Client: The target is a plasmid stabilization system protein from Photobacterium. What chemical problem does its surface pose?

Consultant: It mixes oily side chains with charged ones, many of them acidic. Covering an oily group is usually favorable, but stripping water from a charge is costly, and a binder has to balance the two.

Client: The target sequence is: MKETKLISLSTFENTTFDLIDYFSQWNDANKVIERVEKLIEQFESTVLDNPEMYPICQDIRELFGVANYRIFKSNGLKIVYRYDVSRRVVYAMLMLSDKQDMQKTLIDYCIVHK

The starting design, a minibinder of 82 residues, is: MSKEEKNESIKKQVEQLMKDFKQVAQRQYNRMVDRIMKFFKENGGDIEKTMEFGAKEINKFALFYKFLTRLTLRFLKLILEQ

The predicted pose of the binder on its target:
């Protein structure tokens, strides 16, 4: 059986490091990085085994009419990803906290972002 | 897929990963520079205060860069194992 691949997009890395930068204003940067790294490890170990088990991102479905984006959540953080069934590839698209607005983040990083 | 076609696909993925590494590092570097200069201007050009702030910013960038390197190596391993 073909293994599922993971590709990280620049939007994922940019949102991840912007989130780390934001939380490091009030928290120890090492602790923030540890929390984020653990989330990425959990994402990789769980989503690659079963990419379609997690809920469809309703904000993207409602805004753009597409149902192939999903959300992995853990400990107040979430990863928006897309699964390409035919290629068996997971694309990590965004890192968000529960405090961030999904629509604004999509606009800032995916539509208007340089 | 032939072995040659697979190796070319891997090469393209590695090239993109390294391009992403450079772009993310540059983005964080530019933000660090902008924050230091903003602090300098907002504090009336105070050199000693700006040096203290800048030291903290540079140390934080070093932590970001180390994590970016570790994460990039993690994705590189995934690309090479396909």
């Amino acid at each position: 059986m073909k293994e599922t691949k993971l590709i990280s997009l620049s939007t994922f890395e940019n949102t991840t490091f912007d989130l780390i930068d934001y939380f490091s204003q009030w928290n120890d940067a090492n602790k923030v990085i540890e929390r984020v790294e653990k989330l990425i490890e959990q994402f990789e170990s769980t989503v690659l085994d079963n990419p379609e088990m997690y809920p469809i991102c309703q904000d993207i479905r409602e805004l753009f009419g597409v149902a192939n984006y999903r959300i992995f959540k853990s400990n107040g953080l979430k990863i928006v990803y897309r699964y390409d069934v035919s290629r068996r590839v997971v694309y990590a698209m965004l890192m968000l906290s529960d405090k961030q607005d999904m629509q604004k983040t999509l606009i800032d990083y995916c539509i208007v972002h340089k | 897929m032939s072995k040659e076609e697979k190796n070319e696909s891997i090469k393209k993925q590695v090239e993109q990963l390294m391009k992403d590494f450079k772009q993310v590092a540059q983005r964080q570097y530019n933000r660090m520079v902008d924050r230091i200069m903003k602090f300098f201007k907002e504090n009336g050009g105070d050199i000693e205060k700006t040096m203290e702030f800048g030291a903290k910013e540079i140390n934080k960038f070093a932590l970001f860069y180390k994590f970016l390197t570790r994460l990039t190596l993690r994705f590189l391993k995934l690309i090479l194992e396909q």

How certain are your answers?

Consultant: Every structure and effect on binding here is computed rather than measured, and may be mistaken. Each mutant is built on the best design so far, the incumbent, and compared with it.

Client: What do V24->E and R31->N do in the binder's first helix?

Consultant: They are predicted to be harmful, so the starting design stays. Neither design has a reliable placement on the target, which leaves no contacts to explain the result.

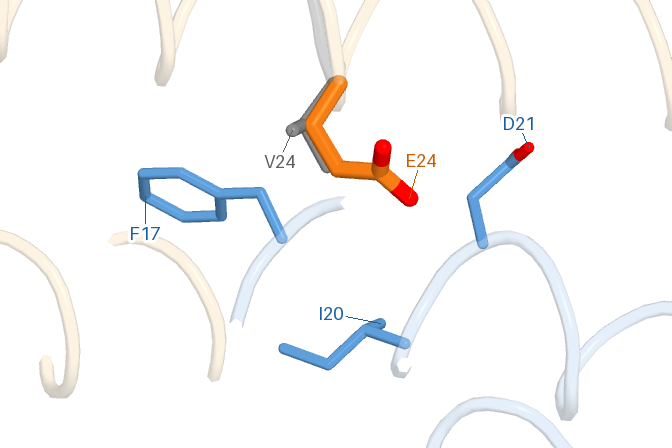
V24->E near target F17, I20 and D21, with the old binder laid onto the new pose, the old side chain gray, the new one orange and target residues blue. Throughout, dashed lines are the polar contacts of just the one model drawn; only those that persist from model to model count as bonds in the text.

Client: And F64->Q with L78->T, in the second helix?

Consultant: This mutant is expected to be a far stronger binder and becomes the incumbent. A well-defined complex appears, in which Q64 rests against target F17 and I20 and hydrogen bonds to target D21. Glutamine plausibly suits this border between oily and acidic surface. T78 makes no consistent contact, though either mutation could contribute.

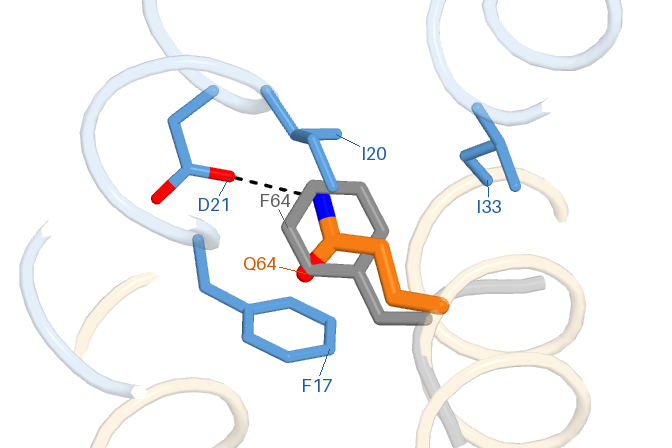
F64->Q beside target F17, I20, D21 and I33.

Client: What about D20->E in the first helix and R70->K in the second?

Consultant: The modelled interface deteriorates. E20 reaches target S10 but, like the aspartate, sits near the negative charge of target E13. K70 retains the salt bridge to target E37, while binder R74 loses its bridge to target E41. Preserving charge apparently does not preserve the surrounding pairings.

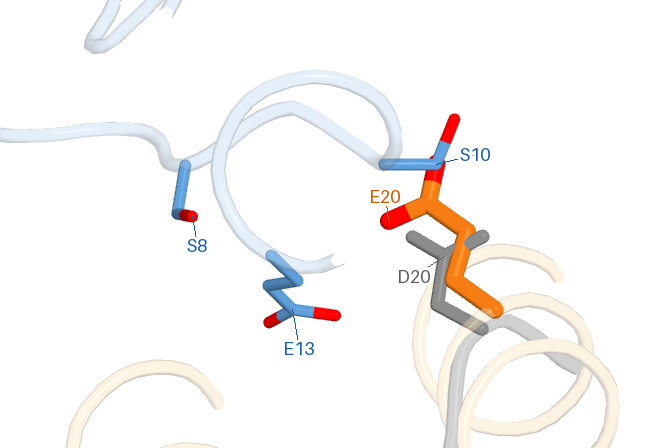
D20->E with target S8, S10 and E13.

Client: How do Q64->Y and F75->K fare?

Consultant: A weaker binder is expected. Y64 keeps glutamine's partners and adds backbone hydrogen bonds. Where F75 lies against target S8, K75 bonds to that residue's backbone, touches target I7 and pairs with target E13. Binder V24 and R27 exchange some contacts, but nothing clearly accounts for the decline.

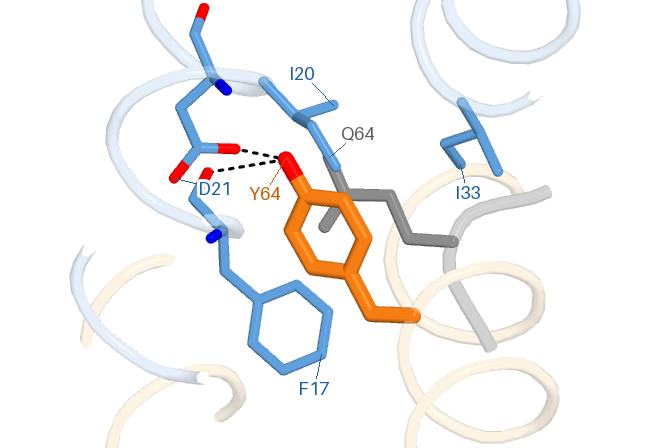
Q64->Y among target F17, I20, D21 and I33.

Client: Suppose the second helix takes L63->M and L68->F.

Consultant: That is predicted to be very harmful. In the incumbent, L63 touches target N30 and L68 touches target F17, whereas the mutant has no dependable docking position. The longer or bulkier replacements may fit poorly.

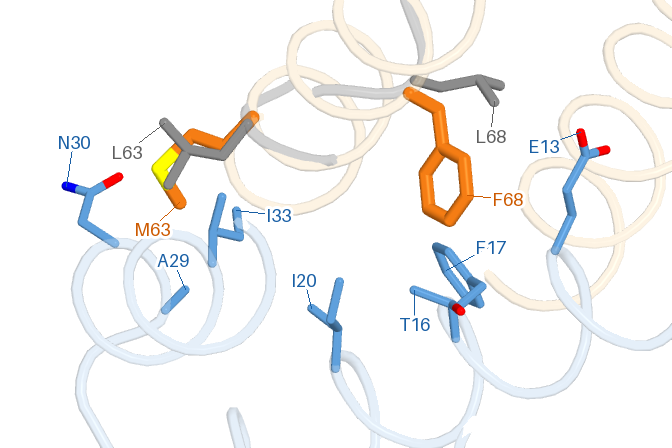
L68->F and L63->M with target residues including F17, I20, N30 and I33.

Client: What happens with F67->M and L68->S?

Consultant: The modelled interface deteriorates sharply, and the binder's placement becomes uncertain. The incumbent's F67 nestles among target F17, I20, I33, V36 and E37, with L68 also covering target F17. Losing the ring and swapping leucine for a small polar group probably removes too much hydrophobic contact.

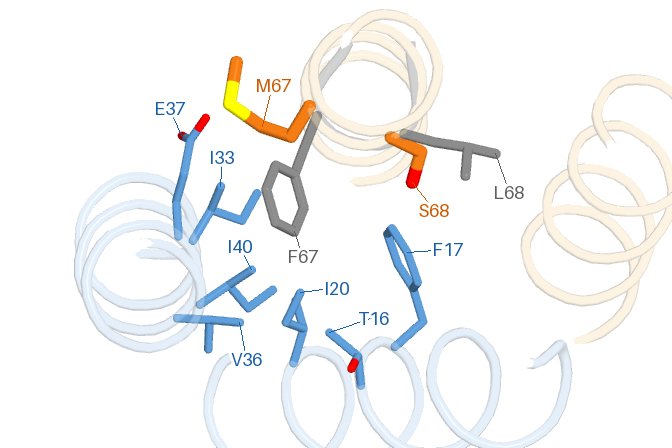
F67->M and L68->S laid onto the earlier pose, near target F17, I20, I33, V36 and I40.

Client: And R27->Q together with Q64->L?

Consultant: This is expected to be a much weaker binder, with no trustworthy pose. Binder R27 normally contacts target N14 and Y109 and forms a salt bridge with target D18. Glutamine lacks that charge, and L64 cannot hydrogen bond to target D21, so lost polar attachments may be responsible.

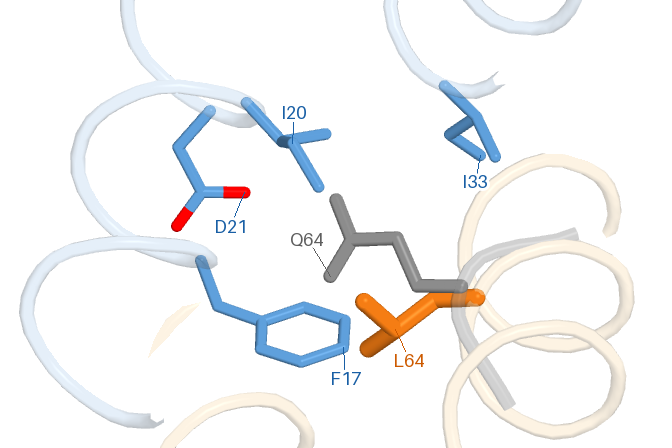
Q64->L overlaid on the earlier pose, beside target F17, I20, D21 and I33.

Client: What if R27->Q comes with F67->M instead?

Consultant: The pair is predicted to be severely harmful. The binder shifts, putting Q27 against target D21 and moving M67 away from target F17 toward N30, I33 and E34. The original residues may hold the helices in register, although their separate effects are unresolved.

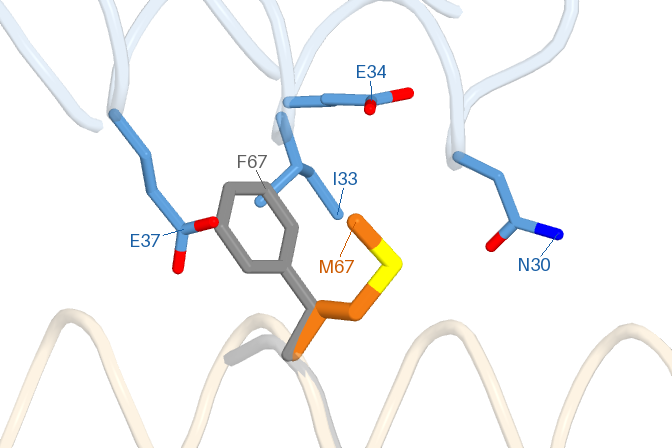
F67->M near target N30, I33, E34 and E37, with the old binder laid onto the new pose.

Client: How does R31->K with L63->E compare?

Consultant: The modelled interface deteriorates greatly. R31 bridges target D18 and D21, but in the displaced pose K31 holds only D21. E63 scarcely reaches target N30, the leucine's partner. An extra carboxylate may be unwelcome against this acidic target.

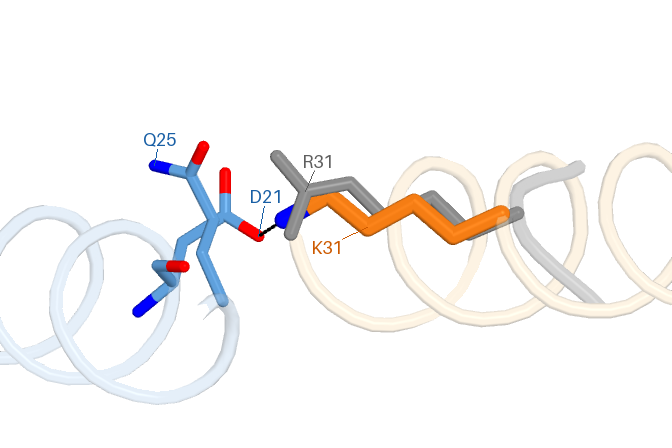
R31->K near target D21 and Q25, with the old binder superimposed on the new pose.

Client: And R31->K with F67->L?

Consultant: This combination is predicted to be helpful, and both mutations carry forward. K31 pairs with target D18 and D21, while L67 fits against target F17 and I40, a smaller footprint that is still hydrophobic. Binder K60 also gains a bridge to target D21. Since lysine is acceptable here, L63->E looks the likelier culprit in the previous mutant.

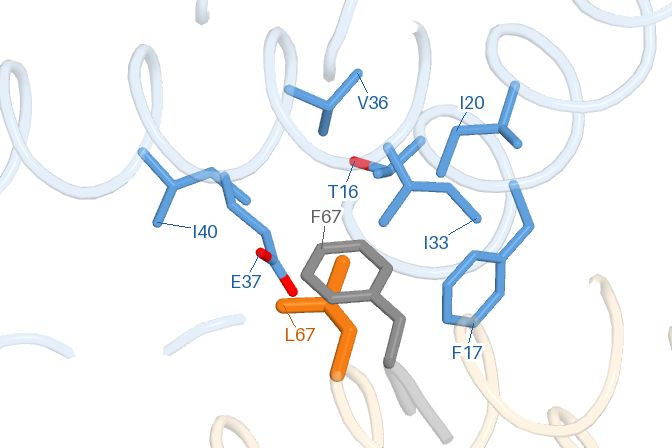
F67->L amid target residues including F17, I20, E37 and I40.

Client: What follows from R27->N and T78->E?

Consultant: A far weaker binder is expected. The short, neutral N27 only grazes target N14 and gives up arginine's links to target D18 and Y109. At the other site, T78 now lies against target K5 and I7; E78 gains a salt bridge to K5 but leaves I7. That bridge seems insufficient to offset the losses, which include binder E81's bridge to the same lysine.

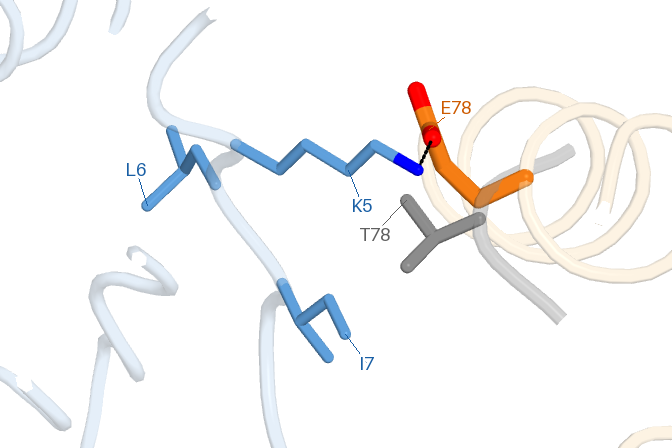
T78->E alongside target K5, L6 and I7.

Client: What about L67->Y and T78->W?

Consultant: They are predicted to be highly harmful, and no convincing complex remains. L67 sits against target F17 and I40, and T78 against the target's strand at K5 and I7. Large aromatic replacements may crowd either site. Because phenylalanine is accommodated at binder position 67, any trouble there could involve tyrosine's hydroxyl.

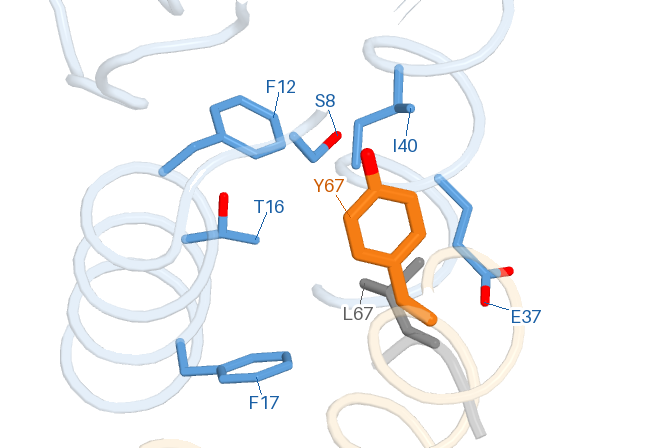
L67->Y placed on the earlier pose, with target F12, T16, F17 and I40.

Client: How about V24->N and R27->K in the first helix?

Consultant: The modelled interface deteriorates badly. V24 covers target S10, E13 and F17; N24 keeps only F17 of these, adding a hydrogen bond to target N14. K27 hardly meets target N14 and D18, and the salt bridge disappears. This suggests that arginine's reach and branched tip matter beyond its charge.

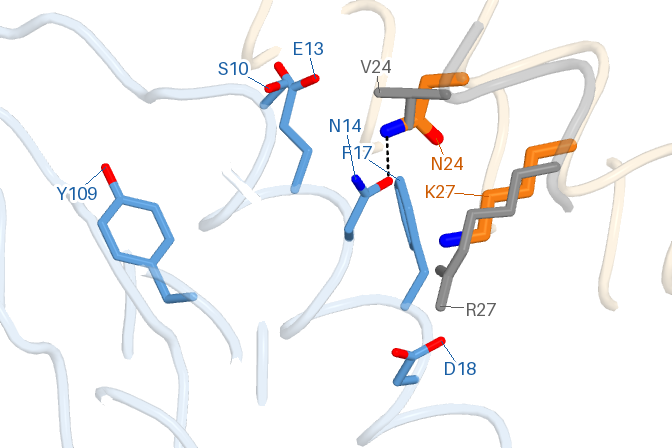
V24->N and R27->K facing target S10, E13, N14, F17, D18 and Y109.

Client: What is the effect of R35->H and F75->S?

Consultant: The modelled interface improves, making this mutant the incumbent. S75 keeps phenylalanine's contact with target I7 and adds a hydrogen bond to the backbone of target S8, while binder T78 gains one to the backbone of target L6. Small hydroxyl side chains seem suited to this strand. H35 has no persistent partner, so R35's bridge to target D21 appears dispensable.

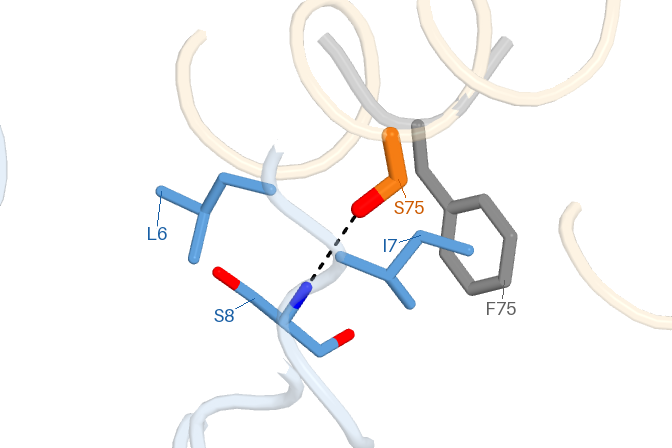
F75->S next to target L6, I7 and S8.

Client: And Q64->E with S75->N?

Consultant: These are predicted to be harmless but no advance, so the incumbent stays. E64 still touches target F17, though it leaves target I20 and replaces the hydrogen bond to target D21 with a nearby like charge. N75 preserves the backbone bond to target S8. New contacts, including binder R70's bridge to target E44, may compensate.

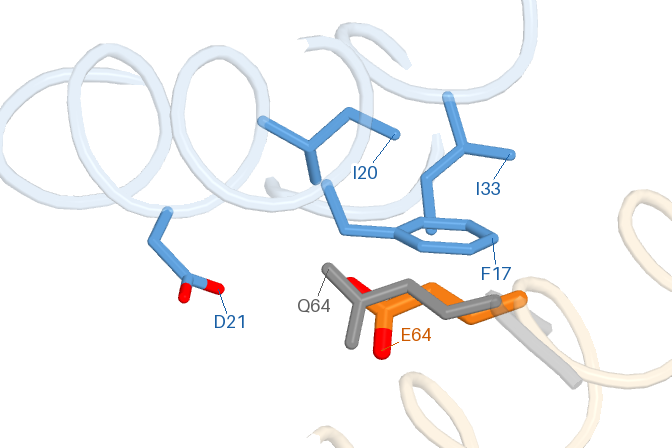
Q64->E with target F17, I20, D21 and I33.

Client: What do Q64->K and R74->Y do?

Consultant: Binding is expected to be about the same, and neither is kept. K64 stays on target F17 and turns the hydrogen bond with target D21 into a salt bridge. Y74 touches target L6 and E44 but loses arginine's bridge to E44. The gain and loss may cancel.

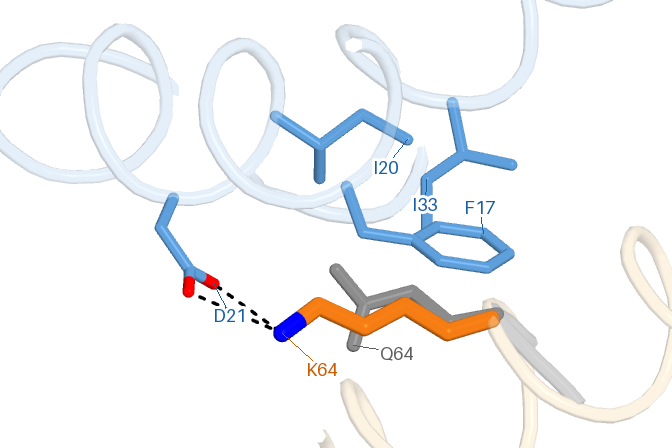
Q64->K facing target F17, I20, D21 and I33.

Client: And V24->I with S75->N?

Consultant: The modelled interface is essentially unchanged in quality, so the incumbent holds. I24 keeps valine's contacts with target S10, E13 and F17, though not N14. Like serine, N75 touches target I7 and bonds to the backbone of target S8. Both seem to fill the existing roles.

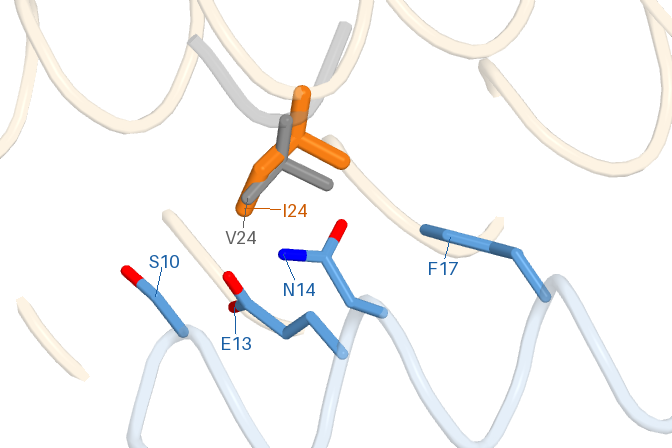
V24->I against target S10, E13, N14 and F17.

Client: Which design comes out best overall?

Consultant: The one carrying F64->Q, L78->T, R31->K, F67->L, R35->H and F75->S. It has a confidently modelled interface and is expected to be a far stronger binder than the start. Its sequence is: MSKEEKNESIKKQVEQLMKDFKQVAQRQYNKMVDHIMKFFKENGGDIEKTMEFGAKEINKFALQYKLLTRLTLRSLKTILEQ

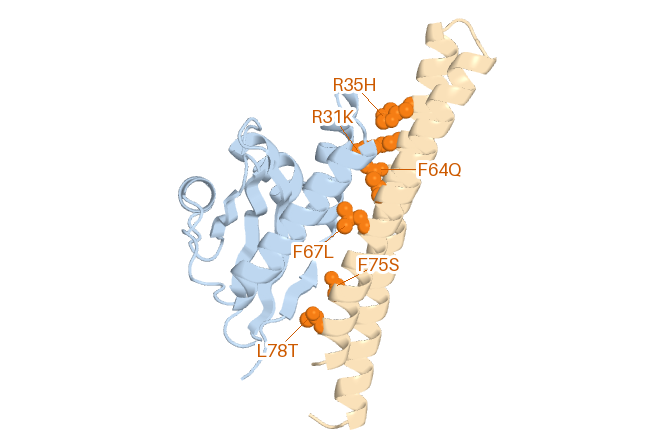
The whole final complex, with the target pale blue, the binder pale orange and side chains that differ from the start as orange spheres.

Client: So what does this target want from a binder?

Consultant: The predictions favor a hydrophobic center around target F17, supplied by binder V24, L67 and L68, with binder L63 against target N30 and I33. They favor positive charges around it: binder R27, K31 and K60 toward target D18 and D21, and binder R70 and R74 toward target E37, E41 and E44. Binder position 64 suits a flexible side chain with a polar tip, such as glutamine. Along the target's strand, small polar residues at binder positions 75 and 78 hydrogen bond to the backbone, while binder E81 pairs with target K5.

Because the mutations come in pairs, individual blame is tentative. Still, the predictions argue against replacing binder R27, even with lysine, and against glutamate at 63, aromatics at 64, methionine or tyrosine at 67, phenylalanine or serine at 68, and a bulky or acidic residue at 78.